How can a binder cover a mostly helical surface where greasy methionine, leucine and isoleucine side chains lie among charged and polar ones? Burying the first kind is favorable, but the second kind need partners to replace the water they lose. A nanobody (VHH) faces this problem on a DUF721 domain-containing protein from Barnesiella.

Target sequence: MQRKETQSIGDILDEILQTQKLDIGLDGARARQAWQETMGEVVAQYTEQLSYEKGTLIVTLTSAILRNELFMCRSQIIQKLNDKIGRQTIQNIIFK

Starting nanobody: QVQLQESGGGLVQAGGSLRLSCAASGSISNIILIGWYRQAPGKEREQVAGIMDSGFTFYADSVKGRFTISRDNDTVYLQMNSLKPEDTAVYYCAARVPDRRRPGGVEDYWGQGTQVTVSS

This is the structural model for those sequences.
């Protein structure tokens, strides 16, 4: 049990690091969930792989037609996904 | 098979409005998205607006705030307000549907086009 009056720079740094690790882990799950909810069931069937890394959502689609269509509205997709998440989790999308 | 028929084009003065309709028939239950595209003389065909099966809509930057896409059952509409001469083009409706012959593939269907002419 940690004493109430004992607080060090190391304790503060450890808490910040743990919070950052947790946020990073949750951001990936939140981004994947937002994609499924925003784009719908049919588009999800065409999403071969979905990964999230450091603000970038990487989307692999099975159709070049859909890839081109979604690329052209990329900024509107980012805005909608972040609105769904409730924070600025996604800064960029790469379509493959 | 999906068939698309555009209507609502015509001649209008700058600042005016038109409403385009795209009537879809056939096997339309699995449409991934329906969009409006346009091609002006001497230019490439460009995306104008689209609506996905989820209800998500999107617009080209050049028409945002002026055009609104909507869907009512088997008909997709494009309400075009504050029209400019540079909006003059043939407007096409297109539907993207699953390709039954190729899993994970997409097949597209296009209408014949409807002319929109905006005079100054």
């Amino acid at each position: 049990m940690q004493r109430k009056e004992t607080q060090s720079i190391g304790d503060i740094l450890d808490e910040i690091l743990q919070t950052q690790k947790l946020d990073i882990g949750l951001d990936g799950a939140r981004a994947r969930q937002a994609w499924q909810e925003t784009m719908g069931e049919v588009v999800a069937q065409y999403t071969e792989q979905l990964s999230y890394e450091k603000g970038t959502l990487i989307v692999t689609l099975t159709s070049a037609i859909l890839r081109n269509e979604l690329f052209m509205c990329r900024s509107q997709i980012i805005q909608k996904l972040n609105d769904k998440i409730g924070r600025q989790t996604i800064q960029n999308i790469i379509f493959k | 098979q999906v068939q698309l028929q555009e209507s609502g084009g015509g001649l209008v003065q700058a600042g005016g409005s038109l409403r385009l309709s795209c009537a879809a028939s056939g096997s339309i239950s699995n449409i991934i998205l329906i969009g409006w595209y346009r091609q002006a003389p001497g230019k490439e065909r460009e995306q104008v607006a689209g609506i996905m099966d989820s209800g998500f809509t999107f617009y080209a930057d050049s028409v945002k705030g002026r055009f609104t896409i909507s869907r009512d059952n088997d008909t997709v509409y494009l309400q075009m307000n504050s029209l400019k001469p540079e909006d003059t083009a043939v407007y096409y409706c297109a539907a993207r549907v699953p390709d039954r012959r190729r899993p994970g593939g997409v097949e597209d269907y296009w209408g014949q086009g409807t002319q929109v002419t905006v005079s100054s």

Structures and outcomes alike are computed, not measured, with each effect coming from a comparison of predicted interfaces. Numbering is sequential along each chain, not by an antibody scheme. Every swap is in the nanobody, and each round is judged against the current lead, initially the starting design.

Q: Ser54 in CDR2 hydrogen-bonds to the backbone of target Thr38, and Val106 in CDR3 rests against target Tyr46, Ser63, Ile65 and Leu66. What do Ser54Val and Val106Trp do together?

A: Predicted binding is improved, and both are kept. Trp106 trades target Ile65 for Val42 and hydrogen-bonds to Ser63, while the Val54 backbone bonds to target Lys80. Elsewhere, binder Phe56 and Thr57 gain contacts as Ile32 and Tyr37 lose some. The broad indole may cover its patch better, but neither swap can be credited alone.

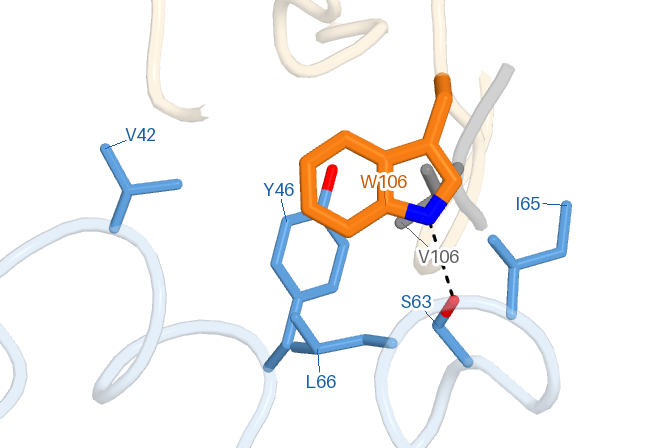
Val106Trp, with the old side chain gray, the new one orange, and target Val42, Tyr46, Ser63, Ile65 and Leu66 blue. Here and below, any dashes link polar atoms that lie close in one sampled model; the description keeps to bonds found in a majority of the models.

Q: In CDR2, Phe56 lies against target Thr38, Met39, Cys73, Gln76, Ile77 and Lys80, and Phe58 against target Glu69, Met72 and Cys73. How do Phe56His and Phe58Ile fare?

A: The modelled interaction gets much weaker, and no reliable placement emerges. A more polar ring and a branched chain probably cover this largely greasy surface poorly, though their effects cannot be separated.

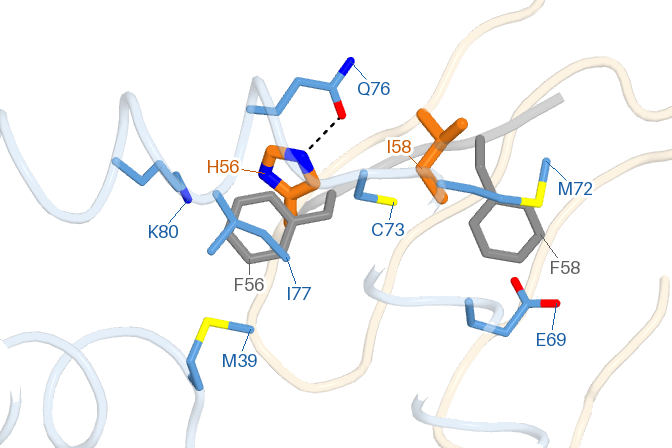
Phe56His and Phe58Ile beside target Met39, Glu69, Met72, Cys73, Gln76, Ile77 and Lys80.

Q: Phe58 covers target Glu69, Met72 and Cys73, while Arg96 in CDR3 forms a salt bridge with that glutamate. What follows from Phe58Leu with Arg96Lys?

A: Predicted binding is greatly reduced. Leu58 retains only target Cys73, and Lys96 merely grazes target Ile65 and Glu69. Preserving greasiness and charge is apparently not enough when shape and reach change.

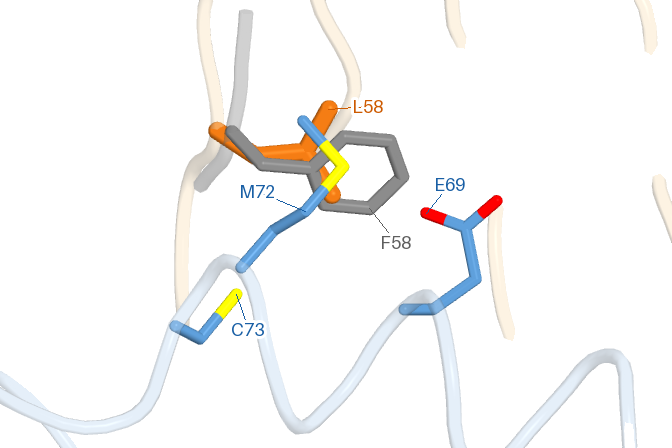
Phe58Leu beside target Glu69, Met72 and Cys73.

Q: Gly104 in CDR3 only brushes target Tyr46, Thr62 and Ser63. What does Gly104Asn do?

A: It weakens the modelled interaction, although Asn104 leans on target Tyr46 and Thr62 and hydrogen-bonds to the latter. These contacts do not explain the loss. Perhaps the loop needs glycine's backbone freedom.

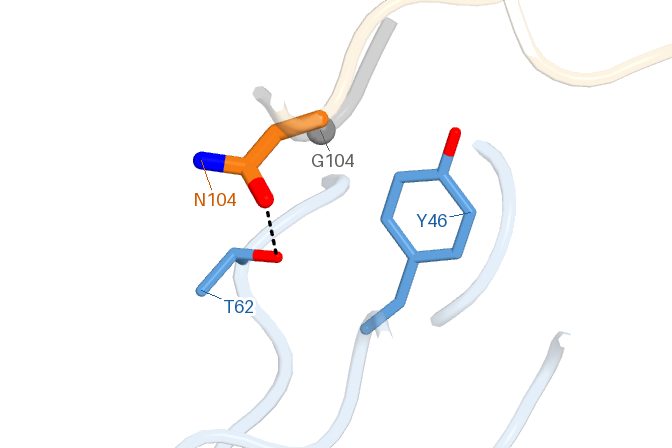
Gly104Asn near target Tyr46 and Thr62.

Q: Next along CDR3, Gly105 hydrogen-bonds through its backbone to target Tyr46. How does Gly105Tyr compare?

A: Predicted binding is reduced. Tyr105 makes the same backbone bond and adds no other contact, so the cause is unclear.

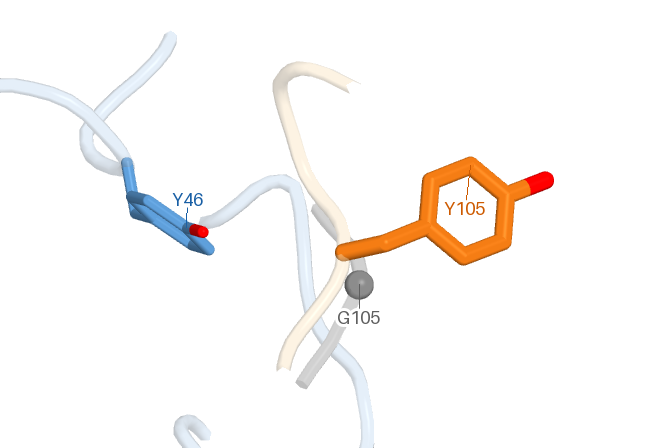
Gly105Tyr beside target Tyr46.

Q: Arg96 pairs its positive charge with target Glu69. What happens with Arg96Met?

A: A far weaker modelled interaction results, with no dependable pose. Methionine is long but uncharged, and likely leaves the target's carboxylate short of a partner.

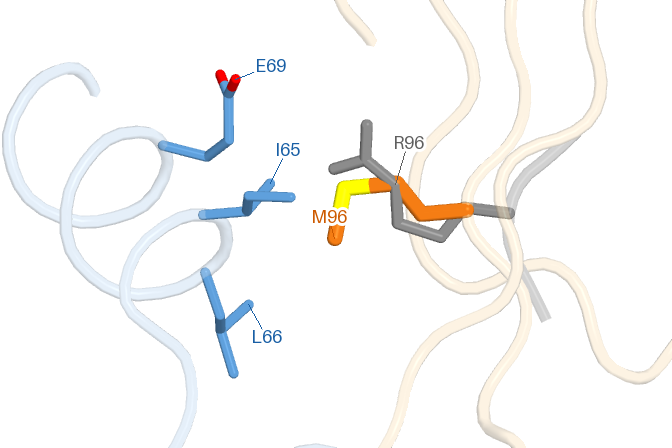
Arg96Met near target Ile65, Leu66 and Glu69.

Q: Gly105 still has its backbone bond to target Tyr46. What about Gly105Phe?

A: The modelled interaction gets stronger, and Phe105 joins the current lead. The backbone bond is unchanged, so contacts do not account for the gain. Tyrosine differs only by a hydroxyl, which suggests that this polar group carries a cost here.

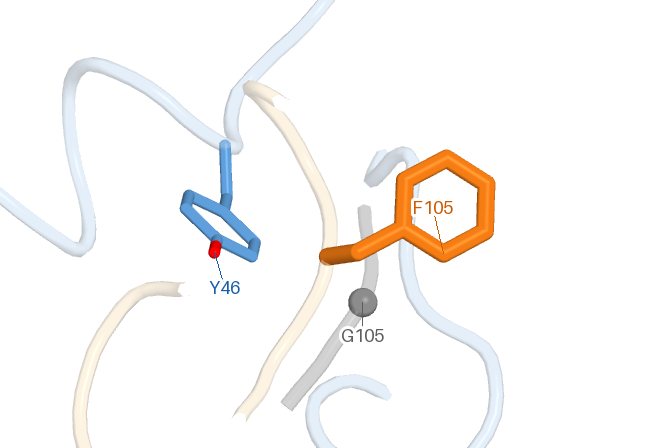
Gly105Phe beside target Tyr46.

Q: Ile28 in CDR1 has no lasting contact with the target. What is the effect of Ile28Thr?

A: Predicted binding is improved, and the swap is carried forward. Thr28 makes no lasting contact either, so any benefit is presumably indirect, perhaps through loop shape.

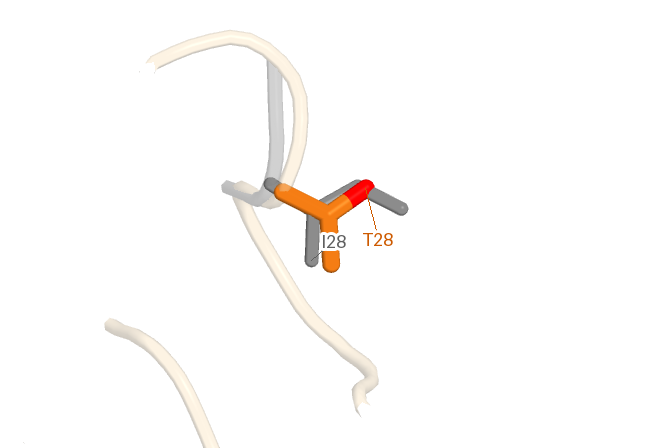
Ile28Thr, with no target residue near enough to draw.

Q: Leu33 in CDR1 skims target Glu69, and Gly104 skims target Tyr46 and Thr62. How do Leu33Arg and Gly104Met fare together?

A: They sharply reduce predicted binding, leaving the nanobody's position uncertain. An arginine near a glutamate looks attractive, but either long side chain could crowd the interface, and losing glycine could strain CDR3.

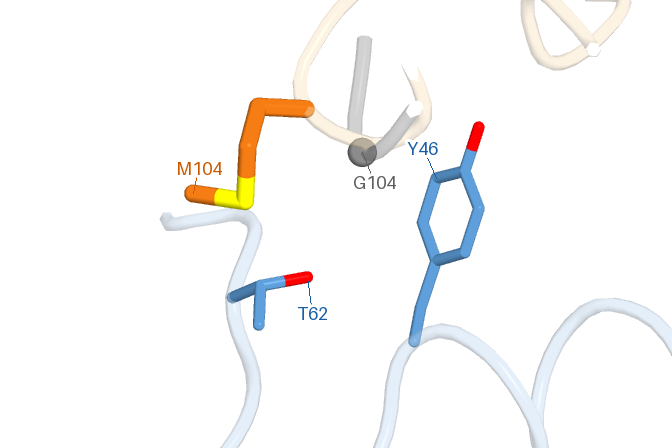
Gly104Met near target Tyr46 and Thr62, with the variant laid onto the earlier design's pose.

Q: Leu33 lightly meets target Glu69, while Trp106 covers target Val42, Tyr46, Ser63 and Leu66 and hydrogen-bonds to that serine. What comes of Leu33Ser with Trp106Leu?

A: The modelled interaction gets weaker. Ser33 gains a hydrogen bond to target Glu69, but the binder's framework Gln47 loses its own. Leu106 touches target Tyr46, Ser63 and Ile65 without a hydrogen bond, and binder Arg96 and Pro98 pick up target Ile65 and Tyr46, respectively. Losing the indole may outweigh these gains, though either swap could be responsible.

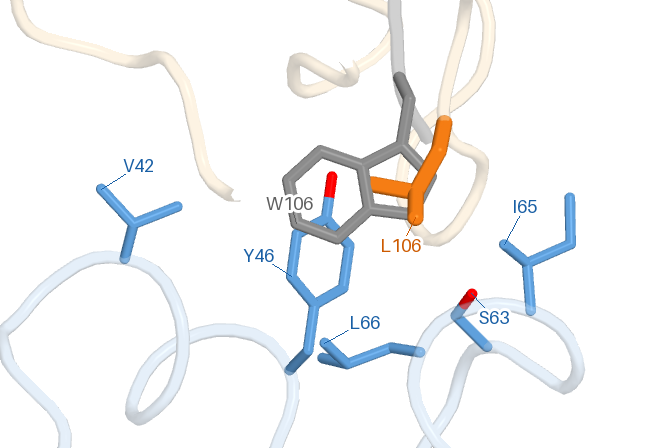
Trp106Leu among target Val42, Tyr46, Ser63, Ile65 and Leu66.

Q: Gly104, now next to Phe105, just reaches target Tyr46 and Thr62. What does Gly104Asn do in this setting?

A: Predicted binding is greatly reduced. Asn104 hydrogen-bonds to the backbone of target Ala64, and binder Trp106 leaves target Val42. Again a new bond comes with a worse result, consistent with a loop that prefers glycine here.

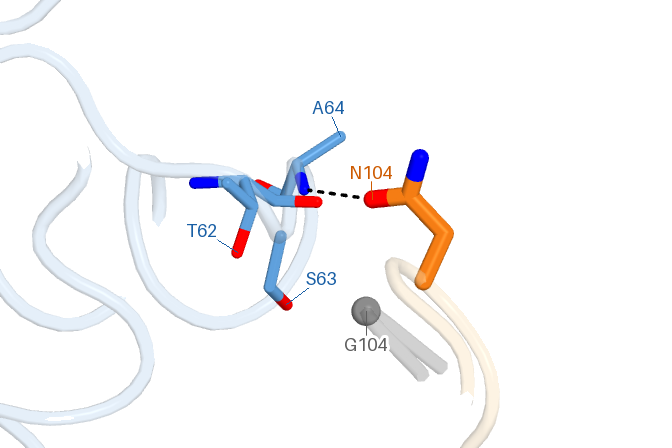
Gly104Asn near target Thr62, Ser63 and Ala64, with the old binder laid onto the new pose.

Q: Asp53 in CDR2 has no consistent target partner in the current lead. What follows from Asp53Ser?

A: The modelled interaction gets much weaker. Ser53 finds no partner either, while binder Trp106 shifts from target Val42 to Ile65. That hardly explains so large a loss, and the aspartate may instead help organize its own loop.

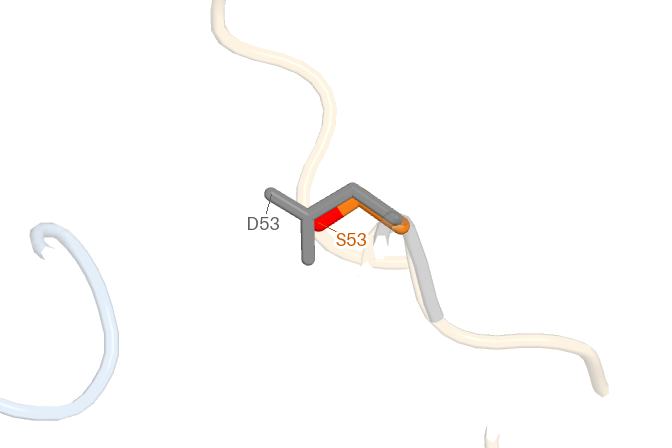
Asp53Ser, with no target residue close enough to show.

Q: Met52 in CDR2 sits on target Leu70, and Gly104 grazes target Tyr46 and Thr62. How does Met52Val with Gly104Gln turn out?

A: Predicted binding is heavily reduced, and no trustworthy arrangement is found. Valine may be too short to reach the target helix, but replacing Gly104 could be enough on its own.

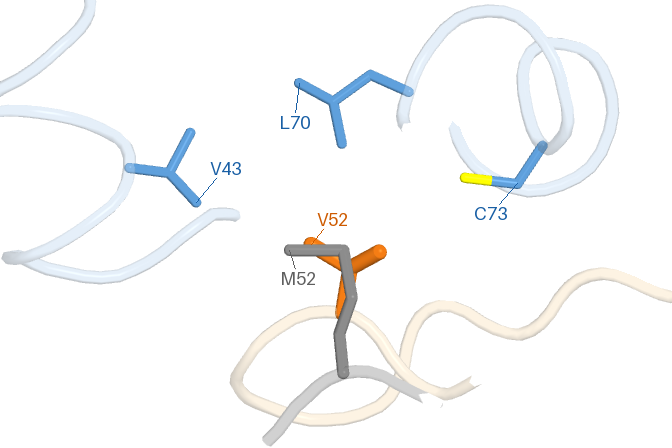
Met52Val near target Val43, Leu70 and Cys73.

Q: Arg96 holds its salt bridge to target Glu69. What does Arg96Tyr bring?

A: It makes the modelled interaction far weaker, and the pose becomes uncertain. Tyrosine can donate a hydrogen bond but, like methionine, lacks the positive charge that this position seems to need.

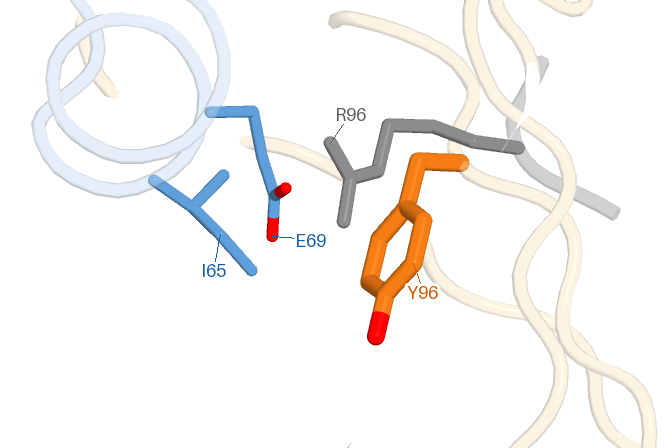
Arg96Tyr beside target Ile65 and Glu69.

Q: Met52 rests on target Leu70. What happens with Met52Phe?

A: Predicted binding is improved, and Phe52 enters the current lead. Its ring keeps target Leu70 and adds Leu66, Glu69 and Cys73, probably filling the space along the helix more completely. Meanwhile, binder Trp106 gains target Ile65 but gives up Val42 and the hydrogen bond to Ser63.

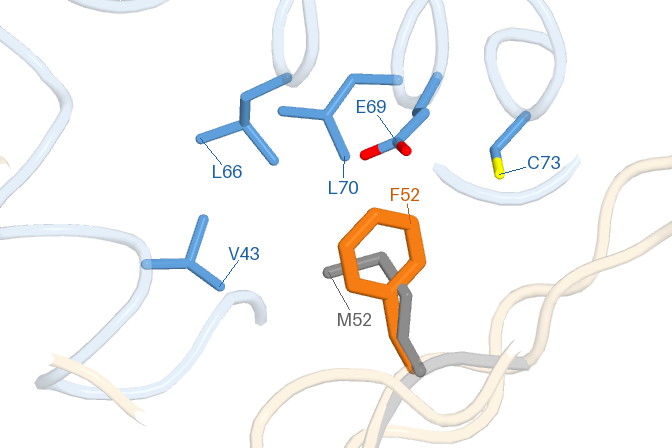
Met52Phe among target Val43, Leu66, Glu69, Leu70 and Cys73.

Q: Phe58 lies across target Glu69, Met72 and Cys73. How does Phe58Lys fare?

A: The modelled interaction gets much weaker. Lys58 forms a salt bridge with target Glu69 and still touches Met72, but leaves Cys73. Binder Gln47, Phe52 and Phe56 also lose their links to target Glu69, Leu66 and Thr38, respectively. The new charge pair apparently cannot repay the lost ring and the disturbance around it.

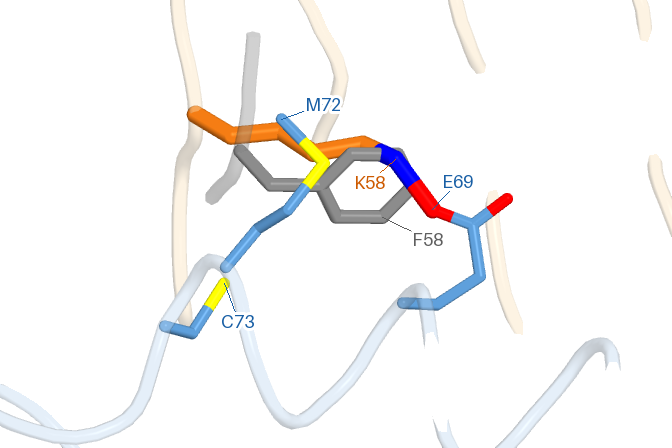
Phe58Lys beside target Glu69, Met72 and Cys73.

Q: Trp106 now contacts target Tyr46, Ser63 and Ile65. What is the result of Trp106Gly?

A: Predicted binding is reduced. Gly106 keeps only a faint touch on target Tyr46, so the likely cost is the surface that the indole covered.

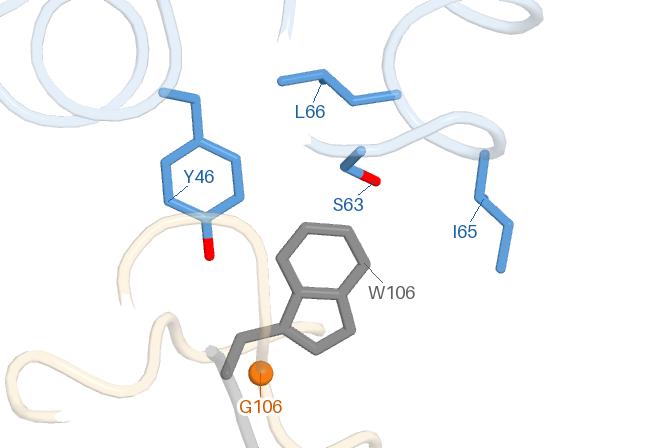
Trp106Gly near target Tyr46, Ser63, Ile65 and Leu66.

Q: Phe56 meets target Thr38, Met39, Cys73, Gln76, Ile77 and Lys80, and Phe58 meets target Glu69, Met72 and Cys73. What do Phe56Leu and Phe58Val do?

A: They greatly weaken the modelled interaction, and the complex has no convincing pose. Both replacements are hydrophobic, which suggests that ring size or flatness matters at one or both positions.

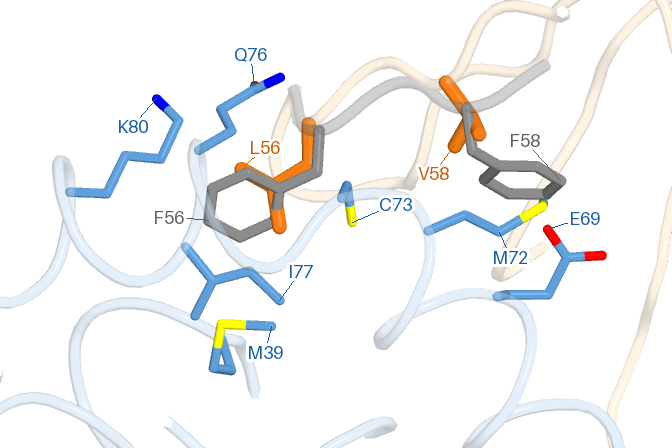
Phe56Leu and Phe58Val beside target Met39, Glu69, Met72, Cys73, Gln76, Ile77 and Lys80.

The best design overall carries Ile28Thr, Met52Phe, Ser54Val, Gly105Phe and Val106Trp. Its predicted binding is greatly improved over the start, and its interface is modelled with confidence.

Final nanobody: QVQLQESGGGLVQAGGSLRLSCAASGSTSNIILIGWYRQAPGKEREQVAGIFDVGFTFYADSVKGRFTISRDNDTVYLQMNSLKPEDTAVYYCAARVPDRRRPGFWEDYWGQGTQVTVSS

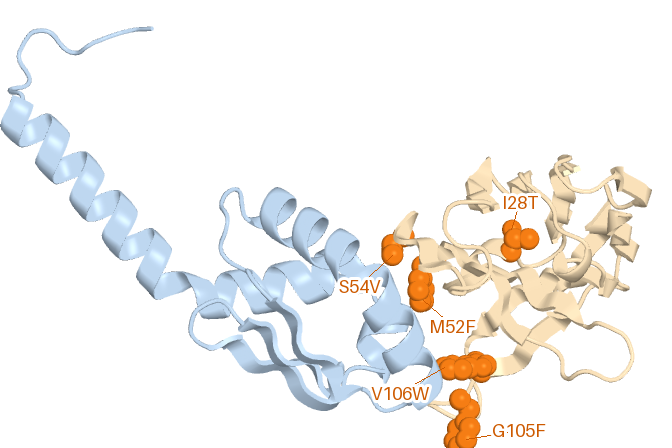
The whole final complex, with the target pale blue, the binder pale orange and the side chains that differ from the start as orange spheres.

Against this target, the predictions favor aromatic rings in CDR2. Binder Phe52, Phe56 and Phe58 converge on target Cys73 and spread over the surrounding helical surface. They also favor Arg96 as the charged partner of target Glu69, accompanied by a hydrogen bond from binder Gln47. Around target Tyr46, the preferred design places Ile32 and a large Trp106, while the backbones of binder Phe105 and Thr57 bond to target Tyr46 and Gln76, respectively. Binder Thr28, Asp53, Gly104 and the Phe105 ring are favored for reasons that direct contacts leave unexplained.

The predictions argue against shrinking the CDR2 rings or Trp106, removing the charge at binder position 96, and placing lysine at 58, serine at 53 or tyrosine at 105. They also discourage giving up a well-seated ring or Gly104 for the sake of an extra hydrogen bond or salt bridge.